# Tuning a nanobody against a bacterial DUF1844 protein

The target is a bacterial DUF1844 domain-containing protein.

Target sequence: MSSGDEKRGETFVMRGEARSASEESISFSTFIVGLGTAVLIHLGGAPNPETGQTEKDLPLARQNLDLLSMLRAKTRGNLTAEEEKLFDGLLADLRLRYVEATKR

Starting nanobody (each chain is numbered sequentially): EVQLLESGGGEVQPGGSLRLSCAASGFTFSSYAMSWYRQAPGKQREWVSTINSGGNTFYAESVKGRFTISRDNAKNTLYLQMSSLRAEDTAVYYCATIVLTMPGGRFTLGMYWGQGTLVTVKP

Here is the predicted structure of the unmutated complex.
């Protein structure tokens, strides 16, 4: 999973070159869904795709959910309408699942 | 709607090879990690392999060095090249992915499965 956000300095330069056949830039929506998938995995809602194991880790799920919440705040004013709708909907779904997971 | 359709299963002798395919539709294929799982009769479904959106690959220990996962984003197709097949590889193989969808107008992040394709390695 790679970041599509603007990066500081020359460490990570995105060029927009048409000939990067094996590397595709990641959209912001794809990036956020990837982070949301990590929360789902830590809630025990899907197996970890790198190990195949289903493991519930509520503290880590909470940490990643808080990260998503911080990103939502930090991106205010810089999202398209579609990105806002997606991000808010994803957060609503995961927050509900987190609450449900803490009750059992 | 998200659809995954596996093909390429069949009967094969030990040591043989097969290539499985999974045709995907209903989501932006190139944006999501794709996985293979398998379920032998009487056993739990187990993870086989994953390829993420960036092309990085991951394998269960039992298949490393024998199976190769790949994807063709232009054709919305996931592949599993299986070599050096063994009797214990006999199973129904499933394509799977985790996708954000909007059933009933609400965003839901969920796991989706194909119907499976049977691979039988003769004793």
């Amino acid at each position: 999973m790679s970041s599509g956000d603007e990066k500081r300095g020359e460490t990570f330069v995105m060029r927009g070159e048409a000939r990067s056949a094996s590397e595709e830039s990641i959209s912001f929506s794809t990036f956020i869904v990837g982070l949301g998938t990590a929360v789902l995995i830590h809630l025990g809602g899907a197996p970890n795709p790198e190990t195949g194991q289903t493991e519930k880790d509520l503290p880590l799920a909470r940490q990643n959910l808080d990260l998503l919440s911080m990103l939502r705040a930090k991106t205010r004013g810089n999202l398209t309408a579609e990105e806002e709708k997606l991000f808010d909907g994803l957060l609503a779904d995961l927050r509900l699942r987190y609450v449900e997971a803490t009750k059992r | 709607e998200v659809q995954l359709l596996e093909s390429g299963g069949g009967e094969v002798q030990p040591g043989g090879s097969l290539r499985l395919s999974c045709a995907a539709s209903g989501f932006t294929f190139s944006s999501y990690a794709m996985s293979w799982y398998r379920q032998a009769p009487g056993k739990q479904r187990e993870w086989v392999s994953t390829i993420n959106s960036g092309g990085n690959t991951f394998y269960a220990e039992s298949v490393k060095g024998r199976f190769t996962i790949s994807r063709d984003n232009a054709k919305n197709t996931l592949y599993l090249q299986m070599s050096s097949l063994r009797a214990e590889d006999t199973a129904v193989y499933y394509c799977a992915t985790i996708v954000l969808t909007m059933p009933g107008g609400r965003f839901t992040l969920g796991m989706y499965w194909g119907q499976g394709t049977l691979v039988t390695v003769k004793p």

All structures and binding effects here, however plausible, are computed rather than measured.

## 1. Tryptophan at 32

Problem: What does tryptophan in place of Tyr32 do in the binder's CDR1 loop?

Solution: It is predicted to destabilize the complex. Tyrosine rests against target Val33, while the mutant cannot be placed reliably on the target. The larger ring may fit poorly there.

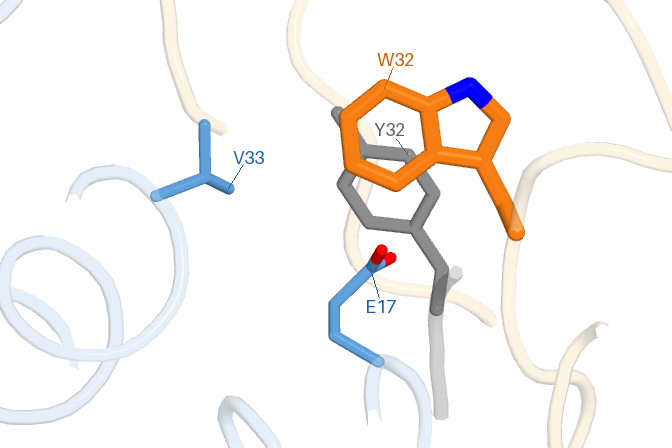
Tryptophan (orange) in place of Tyr32 (gray), with target Glu17 and Val33 (blue). The close-ups each come from a single predicted structure, whose polar contacts are dashed; the discussion ignores those that don't recur across predictions.

## 2. Isoleucine at 32

Problem: How about isoleucine in place of Tyr32?

Solution: Predicted binding is reduced, and the binding geometry is again uncertain. Both replacements are hydrophobic, so the contact with target Val33 seems to need something more, perhaps tyrosine's shape.

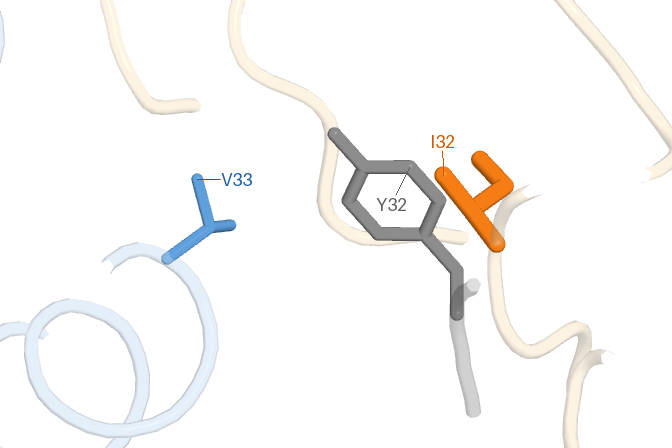
Isoleucine in place of Tyr32, with target Val33.

## 3. Isoleucine at 109

Problem: In CDR3, what follows from isoleucine in place of Leu109?

Solution: Predicted binding is sharply reduced. Leucine nestles against target Gly36, Leu40 and Leu90, and its backbone hydrogen-bonds to Asp93 and Arg97. The mutant has no reliable placement, possibly because branching beside the backbone spoils this fit.

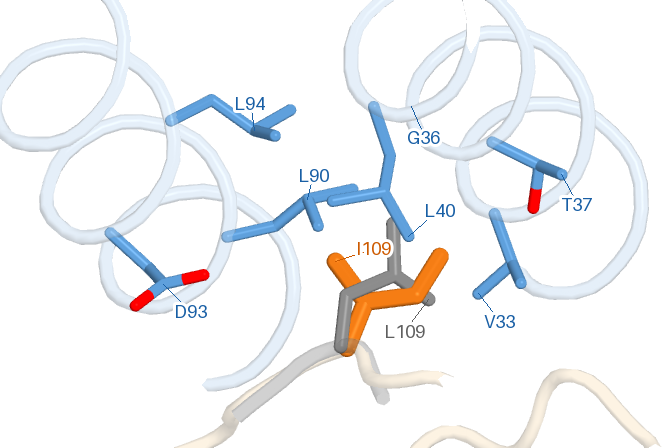
Isoleucine in place of Leu109, with target Gly36, Leu40, Leu90 and Asp93.

## 4. Serine at 108

Problem: What does serine in place of neighboring Thr108 do?

Solution: This mutation is predicted to stabilize the complex and joins the parent sequence, the best design so far. Threonine only grazes target Asp93 and Arg97, whereas serine hydrogen-bonds to Arg97. Losing the methyl may let the hydroxyl orient better. Binder Trp47 also gains a hydrogen bond to target Pro49's backbone.

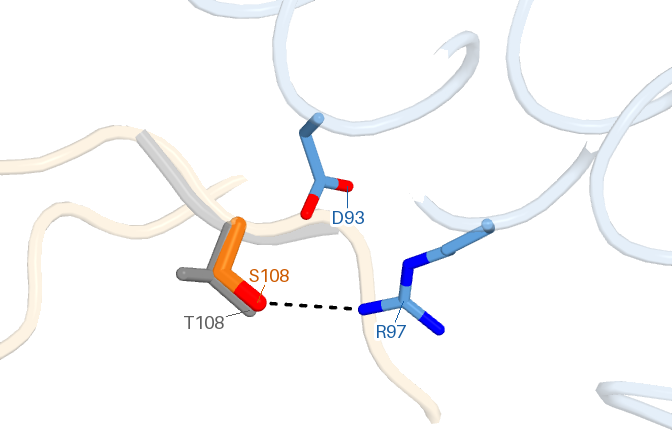
Serine in place of Thr108, with target Asp93 and Arg97.

## 5. Glutamate at 102

Problem: How does glutamate in place of Met102 fare in CDR3?

Solution: Predicted binding is improved, and the mutation is kept. Methionine brushes target Lys85, while glutamate forms a salt bridge with it. A polar side chain probably suits this charged neighbor better.

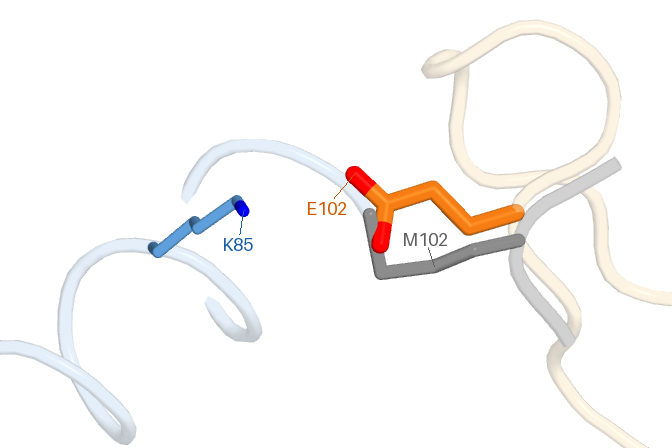
Glutamate in place of Met102, with target Lys85.

## 6. Lysine at 107

Problem: What about lysine in place of Phe107, also in CDR3?

Solution: The mutation is predicted to destabilize the complex. Phenylalanine covers target Lys85, Leu86 and Gly89, but lysine retains only Gly89. Lost hydrophobic packing and repulsion from Lys85 may both contribute.

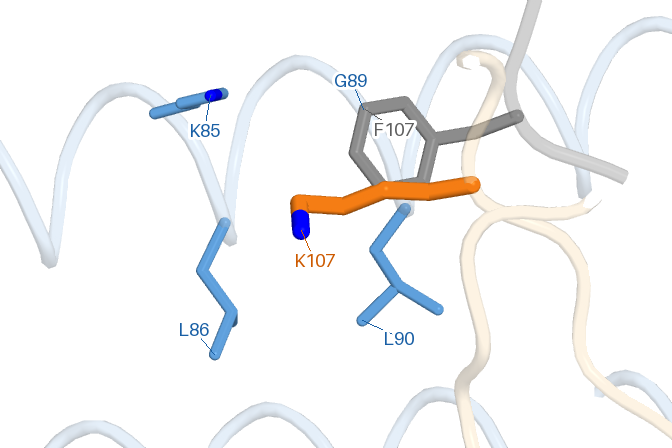
Lysine in place of Phe107, with target Lys85, Leu86 and Gly89.

## 7. Leucine at 50

Problem: In CDR2, what comes of leucine in place of Thr50?

Solution: Predicted binding is reduced. Threonine lightly touches target Pro49, and leucine makes no lasting contact. A small polar side chain may suit this spot better.

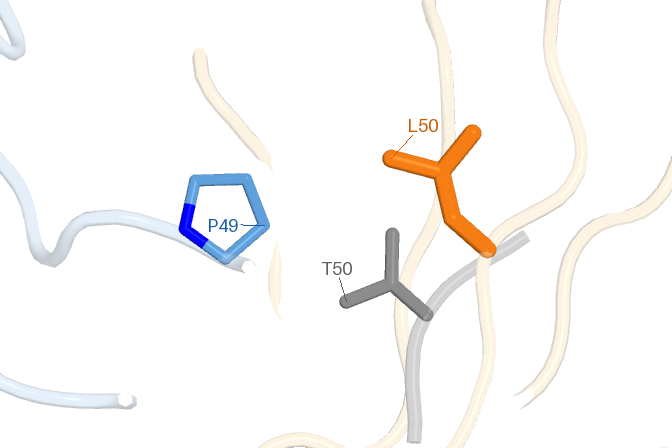
Leucine in place of Thr50, with target Pro49.

## 8. Glutamine at 102

Problem: What happens with glutamine in place of the binder's new Glu102?

Solution: Predicted binding is essentially unchanged, although the salt bridge to target Lys85 disappears. The earlier gain may therefore owe more to polarity, or to removing methionine, than to charge. Glu102 stays.

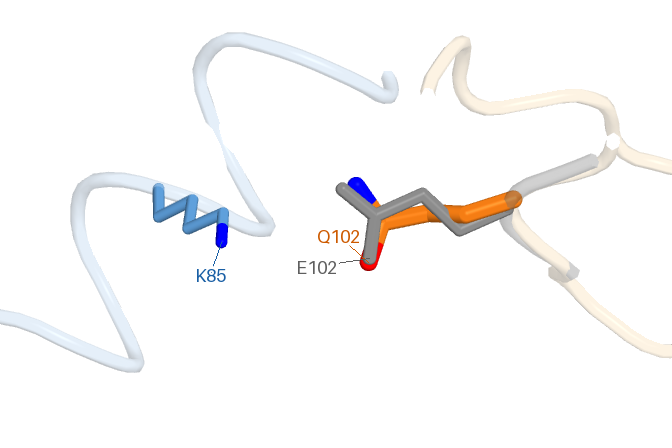
Glutamine in place of Glu102, with target Lys85.

## 9. Threonine at 58

Problem: How does CDR2 respond to threonine in place of Phe58?

Solution: Predicted binding is about the same, and Phe58 stays. In this parent sequence the ring has no persistent target contact, and threonine only skims target Glu50, so little seems at stake.

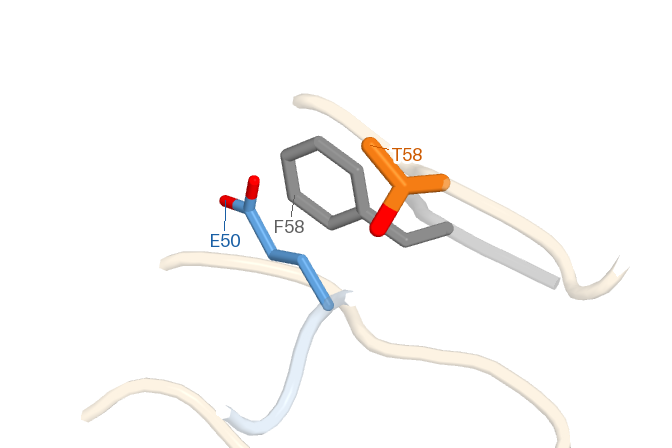
Threonine in place of Phe58, with target Glu50.

## 10. Arginine at 103

Problem: What does arginine in place of Pro103 do in CDR3?

Solution: It is predicted to stabilize the complex and enters the parent sequence. Neither residue consistently touches the target, so direct contacts do not explain the gain. Removing proline might let the loop settle differently.

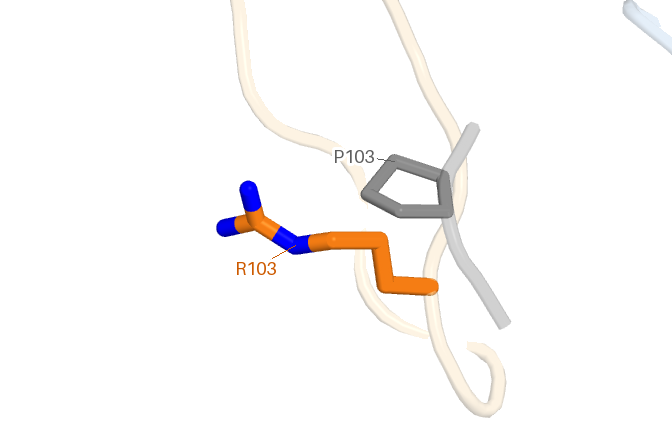
Arginine in place of Pro103, with no target residue close enough to draw.

## 11. Leucine at 58

Problem: On this new parent sequence, what about leucine in place of Phe58?

Solution: Predicted binding is reduced. Phenylalanine now lies against target Glu50, which leucine scarcely reaches. The binder shifts: its Ile98 gains contact with target Leu40, but its Trp47 loses the hydrogen bond to Pro49 and contact with Thr51 and Gly52. The ring may help seat the binder on this target loop.

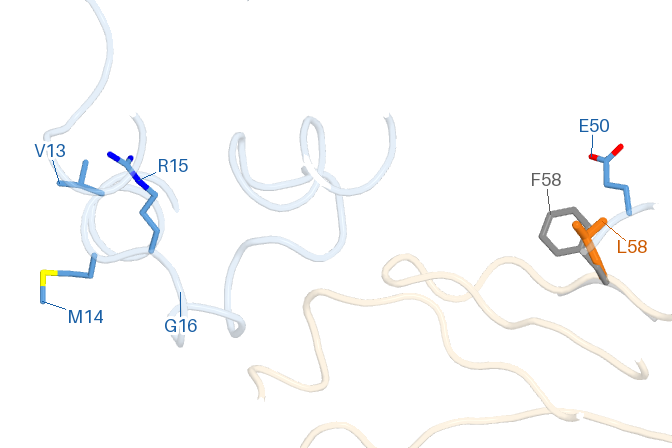
Leucine in place of Phe58, with target Val13 through Gly16 and Glu50.

## 12. Tyrosine at 110

Problem: What is the effect of tyrosine in place of Gly110 in CDR3?

Solution: It is predicted to destabilize the complex severely. Glycine just meets target Leu40 and Arg97, while tyrosine finds no stable partner. The binder moves, gaining a hydrogen bond from Ser108 to target Asp93 but losing the one from Trp47 to target Pro49. The loop probably needs glycine's small size or flexibility.

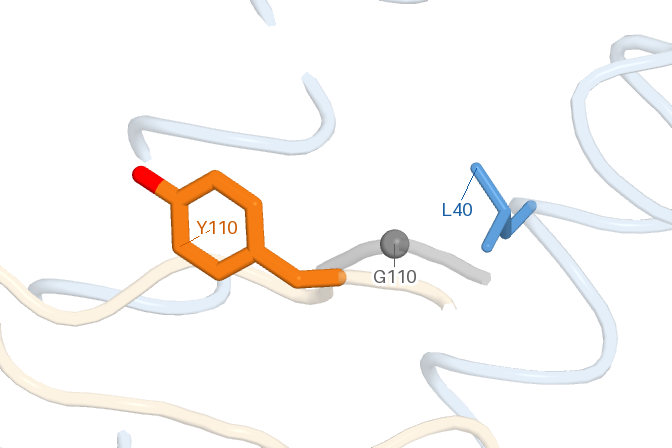
Tyrosine in place of Gly110, with target Leu40.

## 13. Alanine at 108

Problem: How does alanine in place of the binder's Ser108 compare?

Solution: Predicted binding is reduced. The hydrogen bond to target Arg97 gives way to faint contacts with Asp93 and Arg97, and the binder shifts. Together with the threonine comparison, this suggests that a hydroxyl on an unbranched side chain works best.

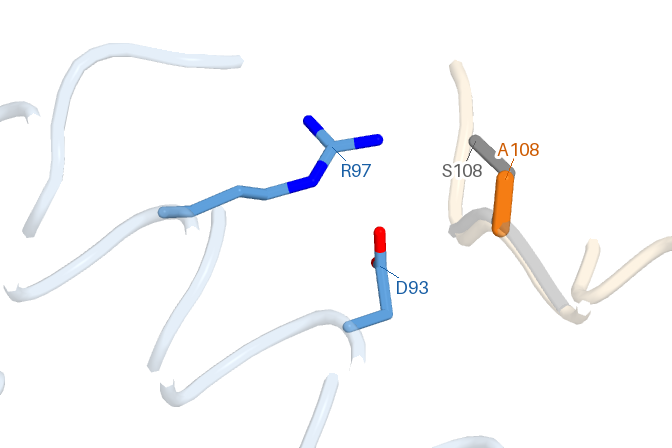
Alanine in place of Ser108, with target Asp93 and Arg97.

## 14. Tyrosine at 50

Problem: Back in CDR2, what does tyrosine in place of Thr50 bring?

Solution: The mutation is predicted to destabilize the complex. In this parent sequence, threonine sits against target Pro49 and hydrogen-bonds to its backbone. Tyrosine keeps only the packing as the binder repositions. Like leucine, it may be too large.

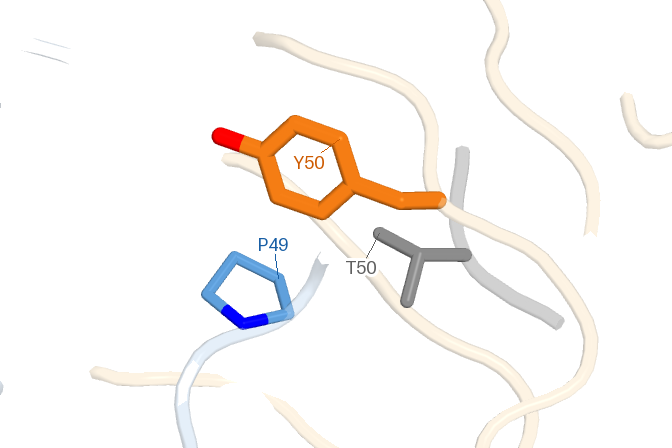
Tyrosine in place of Thr50, with target Pro49.

## 15. Histidine at 109

Problem: How does histidine in place of Leu109 fare in CDR3?

Solution: Predicted binding is reduced. Histidine keeps leucine's contacts, adds target Val33 and Thr37, and hydrogen-bonds to Thr37. However, the binder shifts and its Trp47 loses packing against target Pro49. Burying a polar ring among leucines may cost more than the extra contacts repay.

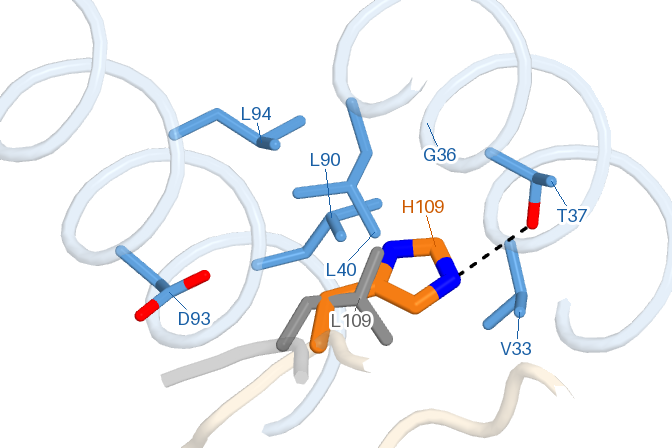
Histidine in place of Leu109, with target Val33, Thr37, Leu40 and Leu90.

## 16. Tyrosine at 58

Problem: What happens in CDR2 with tyrosine in place of Phe58?

Solution: The added hydroxyl is predicted to destabilize the complex. Packing against target Glu50 is lost and the binder moves, suggesting that an aromatic ring alone is not enough.

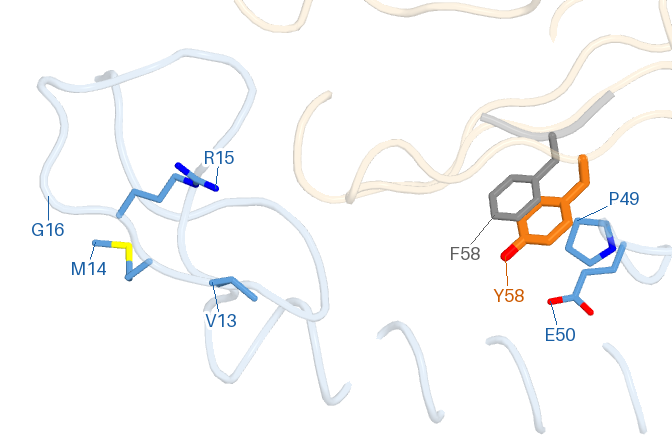
Tyrosine in place of Phe58, with target Val13 through Gly16, Pro49 and Glu50.

## 17. Tyrosine at 111

Problem: What results from tyrosine in place of Met111 in CDR3?

Solution: Predicted binding is reduced, though both residues contact target Ala46 and Pro47. The binder shifts, so its Ser31 loses a hydrogen bond to target Thr30, and its Thr50 and Phe58 lose packing against target Pro49 and Glu50, respectively. The rigid ring may push the interface out of alignment.

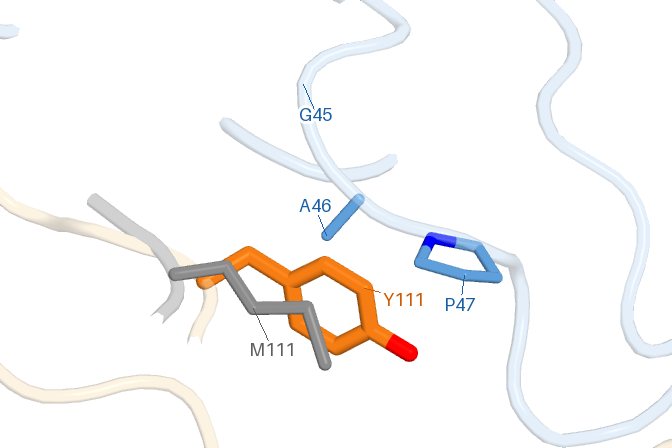
Tyrosine in place of Met111, with target Gly45, Ala46 and Pro47.

## What this target wants from a binder

The best design carries serine in place of Thr108, glutamate in place of Met102 and arginine in place of Pro103. Its predicted binding is greatly improved over the start, and its interface is modelled with confidence.

Final sequence: EVQLLESGGGEVQPGGSLRLSCAASGFTFSSYAMSWYRQAPGKQREWVSTINSGGNTFYAESVKGRFTISRDNAKNTLYLQMSSLRAEDTAVYYCATIVLTERGGRFSLGMYWGQGTLVTVKP

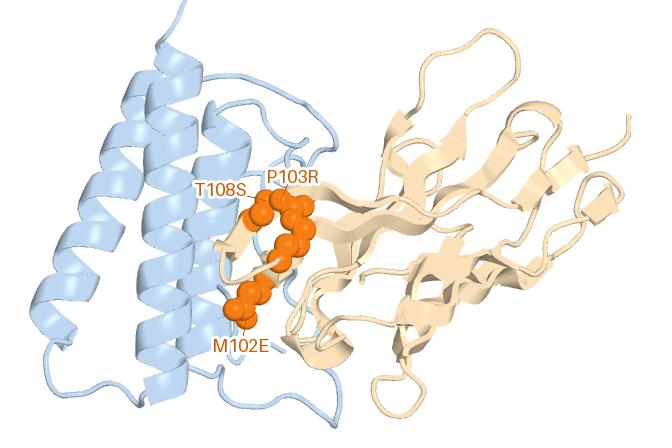
The final complex, with the target pale blue, the binder pale orange and side chains that differ from the start as orange spheres.

On the target's helices, the predictions favor hydrophobic CDR3 side chains of the right shape: Leu109 against target Gly36, Leu40 and Leu90, and Phe107 across Lys85, Leu86 and Gly89. Binder Tyr32 covers target Val33, while binder Ile98 and Leu100, which are not varied here, add further packing.

The favored polar contacts are hydrogen bonds from Leu109's backbone to target Asp93 and Arg97, and from serine at binder position 108 to Arg97. Glutamate and glutamine serve about equally at 102, and arginine is preferred to proline at 103 for reasons that remain unclear.

Along the target's Ala46 to Gly52 loop, the predictions favor the binder's small, polar Thr50, aromatic Phe58 and flexible Met111, alongside contacts from framework residues Tyr37 and Trp47.

In the binder, they disfavor bulk at 50, 111 and especially 110, lysine at 107, tryptophan or isoleucine at 32, alanine at 108, leucine or tyrosine at 58, and histidine or, above all, isoleucine at 109.